Side-chain swaps in a minibinder against a HIT family protein

This site asks a binder to cover scattered nonpolar side chains while accommodating the charged residues, histidines and backbone groups among them, since polar groups that lose contact with water generally need new partners. The target is a HIT family protein from Candidatus Saccharibacteria bacterium oral taxon 488, and the binder is an 84-residue minibinder.

Target sequence: MAVLDKNQCYLGKSFITLRQHKETLSDLDEVDWAELYQVIRQLEQAVKEAFGADVCNWECLMNNAVKAGQPTHVHWHLYPRYLGGATFAGEEFPDPKWPRHLEDAVHMVGDEIFREIMQALRSRLAGD

Starting binder sequence: MSLYYKIKELLKDYNVEVHLIPENPDSFYVVLILKENVSDERLEEIKEESKKKLKKELPDYELIFSVPDEEILVIYFLFEKKKQ

Here is the predicted structure of the unmutated complex.
Amino acid sequence: MAVLDKNQCYLGKSFITLRQHKETLSDLDEVDWAELYQVIRQLEQAVKEAFGADVCNWECLMNNAVKAGQPTHVHWHLYPRYLGGATFAGEEFPDPKWPRHLEDAVHMVGDEIFREIMQALRSRLAGD
Amino acid sequence: MSLYYKIKELLKDYNVEVHLIPENPDSFYVVLILKENVSDERLEEIKEESKKKLKKELPDYELIFSVPDEEILVIYFLFEKKKQ
Repeated sequence: MAVLDKNQCYLGKSFITLRQHKETLSDLDEVDWAELYQVIRQLEQAVKEAFGADVCNWECLMNNAVKAGQPTHVHWHLYPRYLGGATFAGEEFPDPKWPRHLEDAVHMVGDEIFREIMQALRSRLAGD
Repeated sequence: MSLYYKIKELLKDYNVEVHLIPENPDSFYVVLILKENVSDERLEEIKEESKKKLKKELPDYELIFSVPDEEILVIYFLFEKKKQ
């Protein structure tokens, strides 16, 4: 399932998690991978269509859970990237270090903008 | 006992799965995944009750954001470590 991140340092930044707990990528079965494939396809199309994303970067990192002394839990982050930045709902979402990743960047959106981003993505997912 | 298992025990009566999703070095999401359908009103009730319990269990963290997501039956909370 895809969950919209409150930190919109990249417009459309989201994370994917499974409904069940799985610790590593090798613990996923064929049904899990098939569902993940569909979510990735739909979400990439949605950010391209809604926001004009030029490319989508993905990561699946377990190291922070280990550092925190927690069980690892498989999850993915989506980072839509924008060559000239993006504007949505009157707010600017710069991508100022393109092509480099923004380390630890924070752009918390207000509740109204958060709902507008979510609705823009969901209207395109529901159209499928 | 890890924070993950403490939170699972804290919320055991709500019939949810608990996931901790790191956001950055000082912040993480608590994601509650409902195992069964509930009304929107019940979902909001679970969110508010869980919020109070989580804030009490996480005194070193500030609750930045919480939302129920009725379409996927998920409640998620963003916690950020308090600055010294």

All structures and binding outcomes here are computational estimates, not experimental measurements. Each variant is made from, and compared with, the working design, meaning the best design up to that point.

(1) Val31→Pro alters the binder's second strand, where valine rests against target Phe15. The variant is expected to be a weaker binder and is set aside. Proline only grazes Phe15, and the contacts of binder Glu23 with target Asn7 and binder Leu78 with target Met108 disappear. Lacking an amide hydrogen, proline probably disturbs the strand as well as the packing.

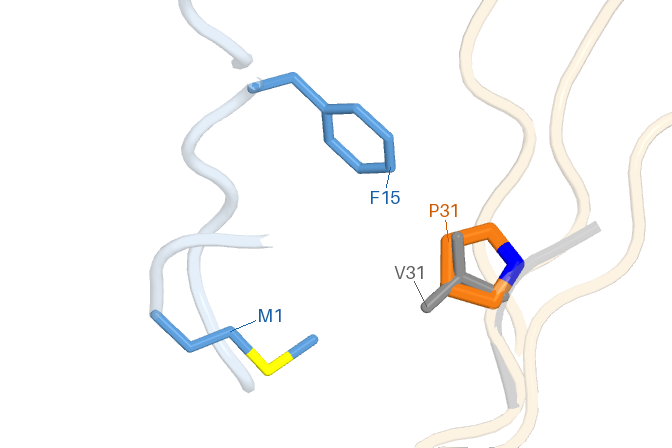
Val31→Pro near target Met1 and Phe15, with the old side chain gray, the new one orange and target residues blue. Only one of the repeated predictions is pictured each time, with dashes for its possible hydrogen bonds; the text counts only contacts that most of the models share.

(2) Tyr76→Phe removes a hydroxyl from a fourth-strand residue that contacts target Val3 and hydrogen-bonds to the backbone of target Leu4. A weaker binder is expected, so tyrosine stays. Phenylalanine still meets Val3 but cannot form the hydrogen bond, which suggests that the hydroxyl contributes.

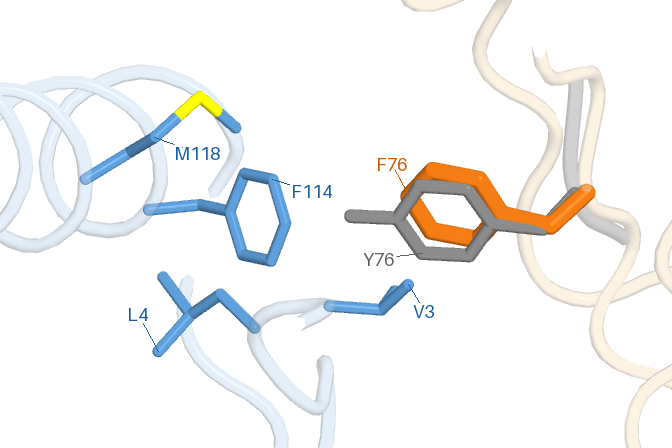
Tyr76→Phe beside target Val3, Leu4, Phe114 and Met118.

(3) Ile33→Pro replaces a second-strand side chain lying against target Met1 and Arg19. This variant is expected to be a much weaker binder and is discarded. Its placement on the target is too uncertain for contacts to be assigned. Proline may distort the strand just where binder Leu34 makes a backbone hydrogen bond to Arg19.

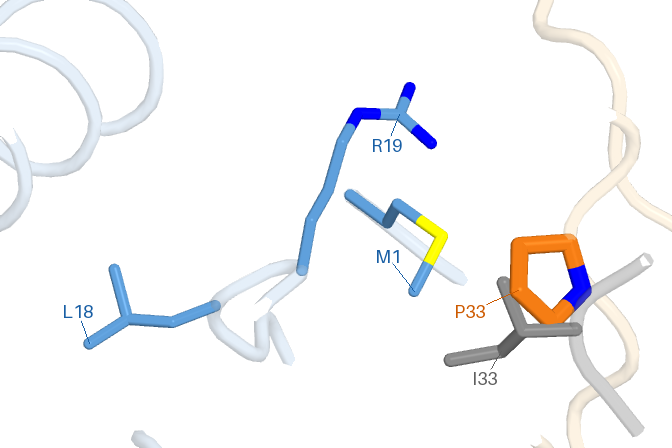
Ile33→Pro with target Met1, Leu18 and Arg19.

(4) Phe65→Tyr adds a hydroxyl to a third-strand ring that touches target Lys6 and Phe114. The result is expected to be a weaker binder, and phenylalanine is retained. Tyrosine keeps the same partners, while binder Tyr4 gains contact with target His73 and binder His19 stops packing against target Arg19. These shifts offer no clear explanation, although partly burying a hydroxyl could be costly.

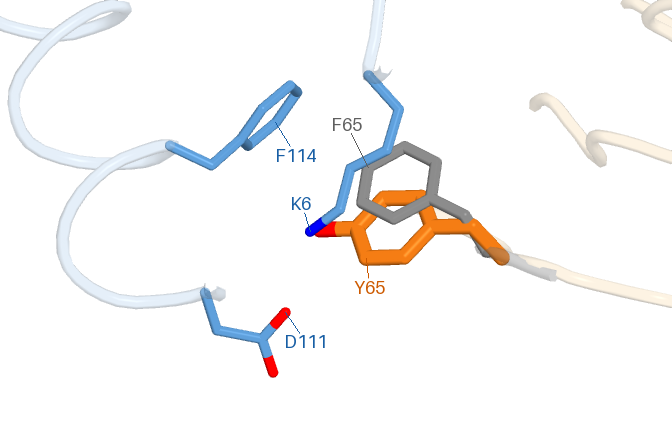
Phe65→Tyr near target Lys6, Asp111 and Phe114.

(5) Leu73→Gln changes a fourth-strand residue that only brushes target Arg19. Predicted binding is about the same, and the working design is unchanged. Glutamine is similarly peripheral, and binder His19 loses its packing against Arg19. Neither side chain at position 73 seems to engage the target enough to matter.

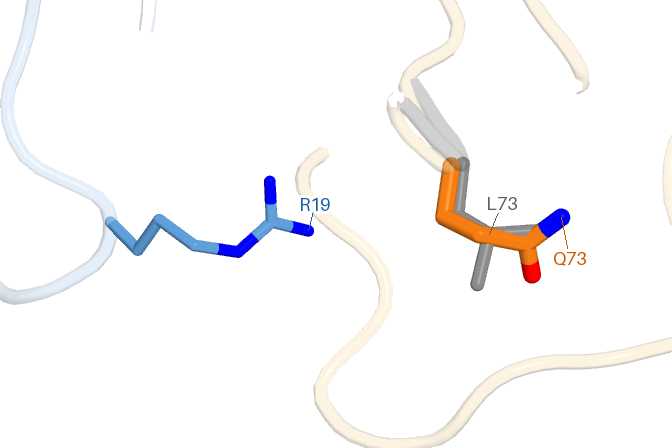
Leu73→Gln next to target Arg19.

(6) Ile33→Val shortens the second-strand side chain that meets target Met1 and Arg19. The variant is expected to be a stronger binder and becomes the working design. Valine preserves those contacts, and the backbone of binder Leu73 now hydrogen-bonds to Arg19. Binder His19 gives up its bond to target Thr17 and its packing against Arg19, instead bonding to the Arg19 backbone and touching target His21. Unlike proline, valine suits a strand, and its smaller size may let the neighboring backbone settle against the target.

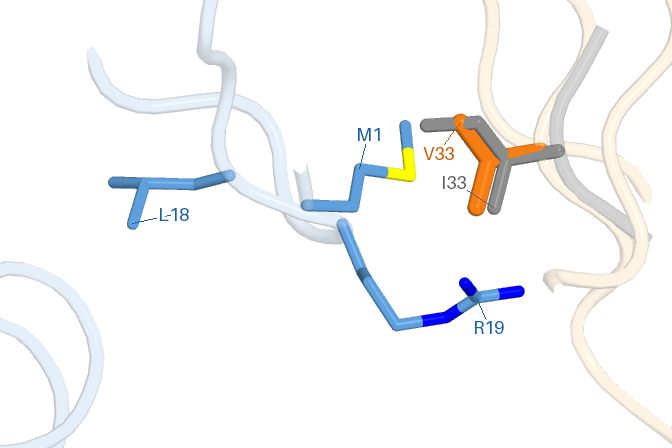
Ile33→Val beside target Met1, Leu18 and Arg19.

(7) Glu71→Val replaces a loop residue that lies against target Arg122 and forms a salt bridge with it. An equivalent binder is expected, and the swap is not kept. Valine maintains the packing without the charge pair, so that salt bridge probably adds little, perhaps because binder Asp69 also pairs with this arginine.

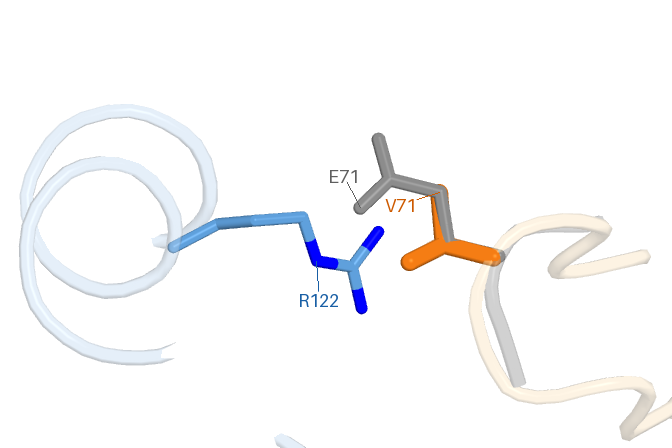
Glu71→Val next to target Arg122.

(8) Leu34→Ile moves the branch point of a second-strand residue whose backbone hydrogen-bonds to target Arg19. Expected binding is essentially unchanged, so leucine remains. Isoleucine makes the same bond, consistent with a role played mainly by the backbone.

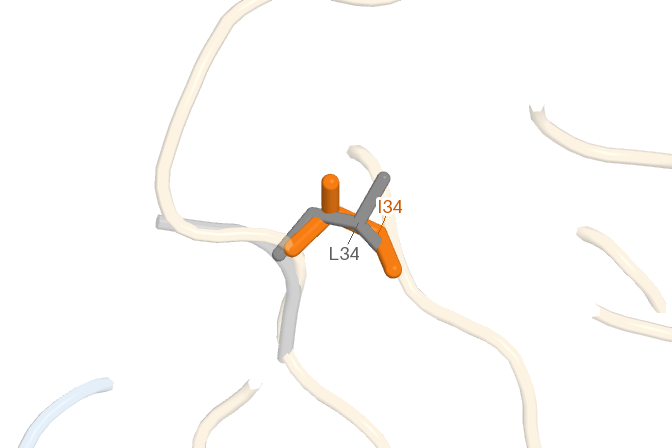
Leu34→Ile, with no target residue near enough to be drawn.

(9) Glu23→Gln neutralizes a first-strand residue that hydrogen-bonds to target Asn7 and pairs with target Lys13, but sits near the like charge of target Asp5. The variant is expected to be a comparable binder and is not adopted. Glutamine bonds to Asp5 instead. Binder Pro22 gains target Ala65, while binder Pro25 and Leu78 lose target Asp104 and Lys6, respectively. Relief of repulsion may roughly offset the lost attractions.

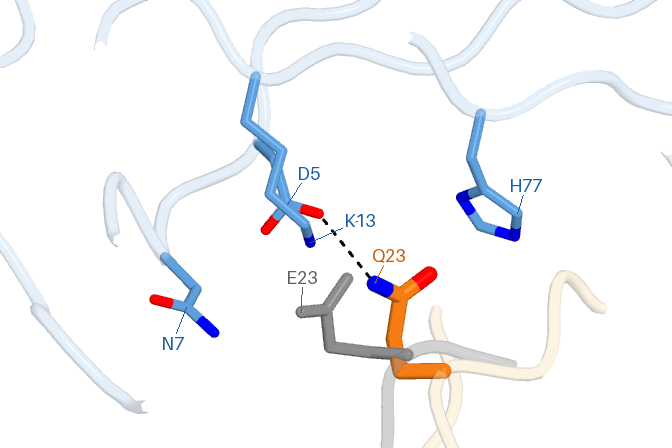
Glu23→Gln among target Asp5, Asn7, Lys13 and His77.

(10) Pro22→Lys puts a flexible, positive side chain in the first strand, where proline contacts target Asn64. A much weaker binder is expected, and proline stays. Lysine reaches target Asn64 and Ala68, but binder Glu23, Pro25 and Leu78 lose their respective contacts with target Asn7, Asp104 and Met108. The lysine may unsettle the fit beyond its own position.

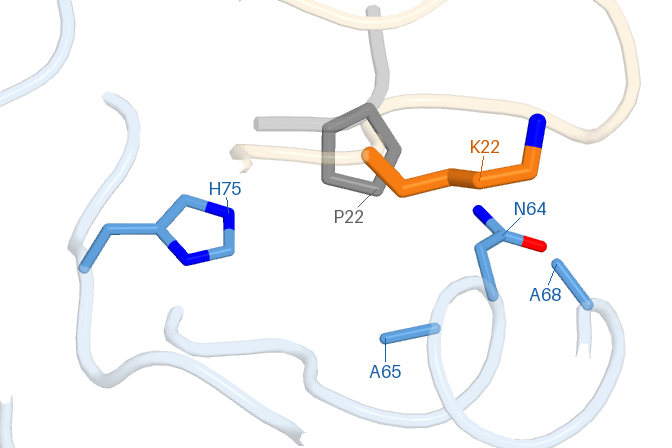
Pro22→Lys near target Asn64, Ala65, Ala68 and His75.

(11) Pro22→Phe places an aromatic ring at the same position beside target Asn64. The variant is expected to bind about as well as the working design and is not carried forward. The ring contacts target Asn64, Ala65, Ala68 and Gln70. Binder Glu23 trades its bond to target Asn7 for a backbone bond to Asn64, binder Pro25 shifts from target Asp104 to Asn64 and Lys67, and binder Leu78 leaves target Lys6. Broader packing plausibly compensates for the losses in a way that lysine cannot.

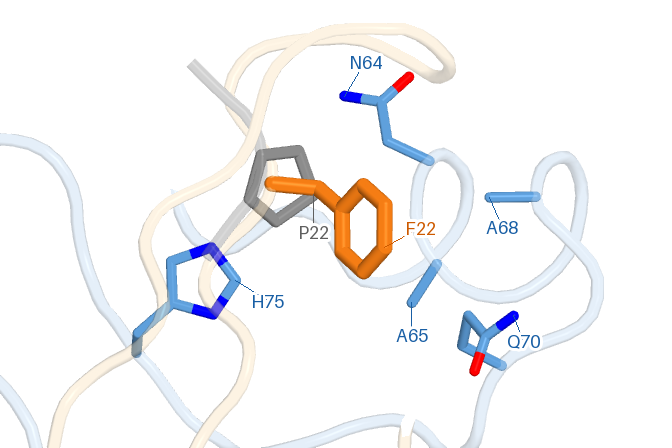
Pro22→Phe with target Asn64, Ala65, Ala68, Gln70 and His75.

(12) Tyr5→Trp enlarges a ring in the first helix that rests on target Pro71. No real change in binding is predicted, so tyrosine is kept. Tryptophan also rests on Pro71, while binder Leu20 loses contact with target Gln70. Either ring appears adequate for covering the proline.

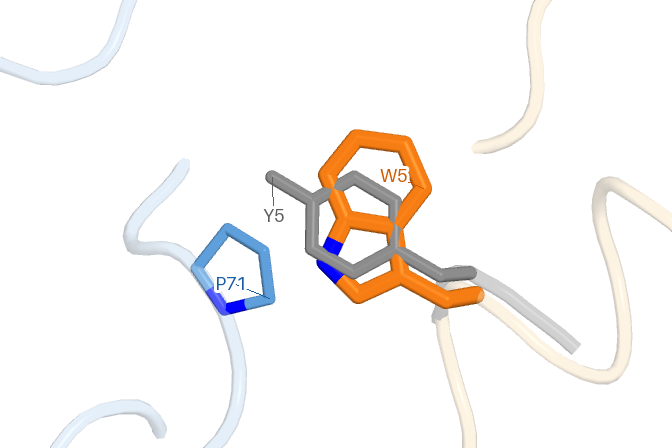
Tyr5→Trp beside target Pro71.

(13) Leu78→Val shortens a fourth-strand side chain that touches target Lys6 and Met108. This is expected to give a weaker binder, and leucine is retained. Valine has no persistent target contact, binder Glu23 loses target Asn7 and Lys13, and binder Pro25 loses target Asp104. New contacts from binder Glu17, Pro22 and the Glu23 backbone apparently do not compensate, suggesting that leucine's reach matters.

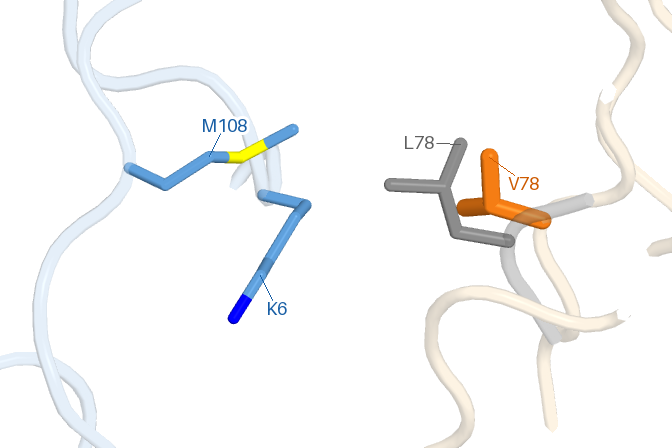
Leu78→Val near target Lys6 and Met108.

(14) His19→Gln alters a first-strand residue that now touches target His21 and hydrogen-bonds to the backbone of target Leu18 and Arg19. A stronger binder is expected, and the swap joins the working design. Glutamine keeps the Leu18 bond and both packs against and hydrogen-bonds to target Thr17 and His73, while binder Glu23 gains packing against target Asn7. The flexible amide, offering a donor and an acceptor, probably matches this polar patch better than the ring.

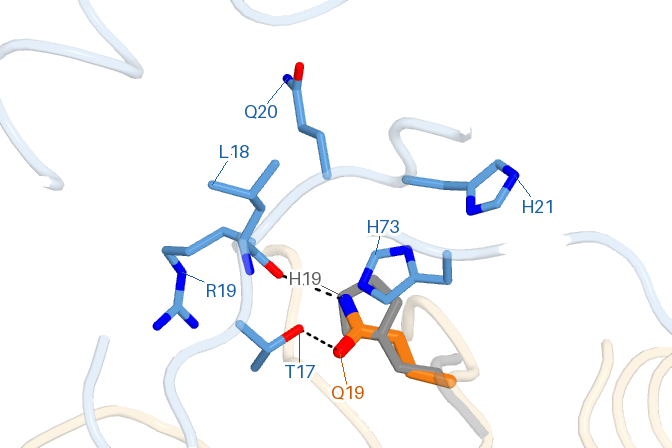
His19→Gln among target Thr17, Leu18, Arg19, His21 and His73.

(15) Leu34→Met gives an unbranched side chain to the second-strand residue that bonds through its backbone to target Arg19. The variant is expected to be a similar binder and is left aside. The bond persists, as it does with isoleucine, again implying tolerance among these nonpolar side chains.

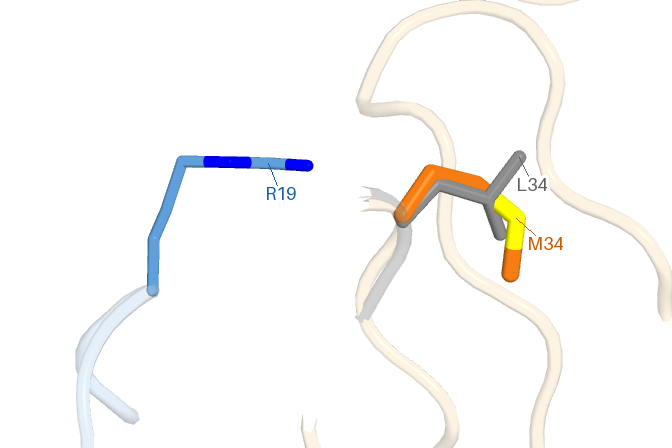
Leu34→Met next to target Arg19.

(16) Ile72→Tyr introduces a ring at a loop position whose backbone also hydrogen-bonds to target Arg19. The expectation is a weaker binder, so isoleucine stays. Tyrosine retains the bond and adds contact with target Met1 and Arg122. However, binder Glu71 no longer packs against Arg122, and binder Tyr76 loses its bond to the target Leu4 backbone. The ring may displace interactions worth more than those it adds.

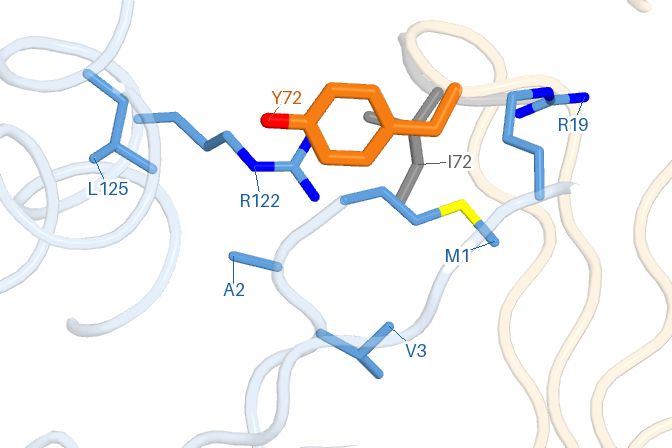
Ile72→Tyr with target Met1, Val3, Arg19, Arg122 and Leu125.

(17) Val67→Lys lengthens a third-strand side chain that scarcely reaches target Phe114. The variant is expected to be a stronger binder and becomes the working design. Lysine lies against target Phe114 and Met118. No salt bridge appears, so the gain probably comes from its hydrocarbon stem spanning the gap to this target helix.

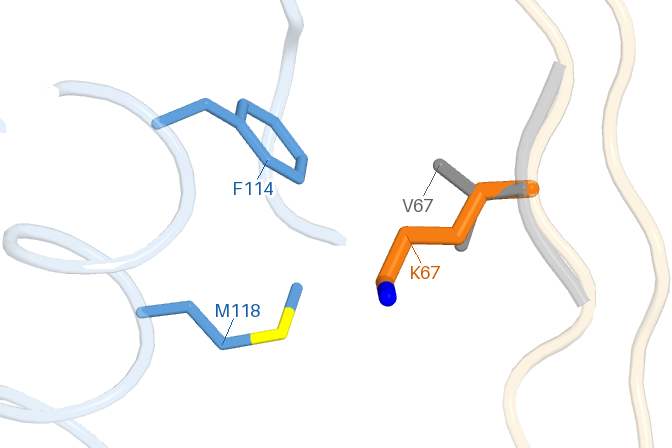
Val67→Lys beside target Phe114 and Met118.

The best design overall carries His19→Gln + Ile33→Val + Val67→Lys. It is expected to be a much stronger binder than the starting design, and its interface is predicted with confidence.

Final binder sequence: MSLYYKIKELLKDYNVEVQLIPENPDSFYVVLVLKENVSDERLEEIKEESKKKLKKELPDYELIFSKPDEEILVIYFLFEKKKQ

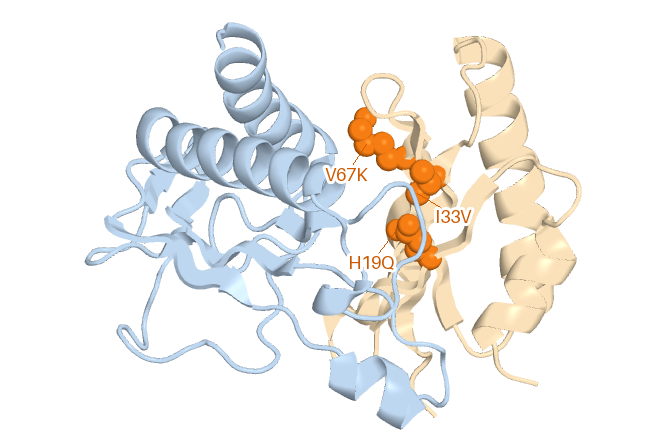
The final complex, with the target pale blue, the binder pale orange and side chains that differ from the start as orange spheres.

For this target, the predictions favor an interface carried largely by the binder's strands. The preferred binder residues are an amide at position 19 for target Thr17, Leu18 and His73, a compact branched side chain at 33 against target Met1 and Arg19, and a long one at 67 that reaches target Phe114 and Met118. The predictions also favor keeping the hydroxyl of binder Tyr76, the plain ring of Phe65, the length of Leu78 and the packing of Val31. Binder positions 34, 72 and 73 hold target Arg19 through their backbones, and positions 5, 23, 34, 71 and 73 tolerate the swaps tried without predicted gain.

The changes disfavored in the binder include proline at strand positions 31 and 33, lysine at 22, where proline or phenylalanine serves, and tyrosine at 72. Added contact appears most useful when it fills a gap and leaves the surrounding hydrogen bonds and packing intact.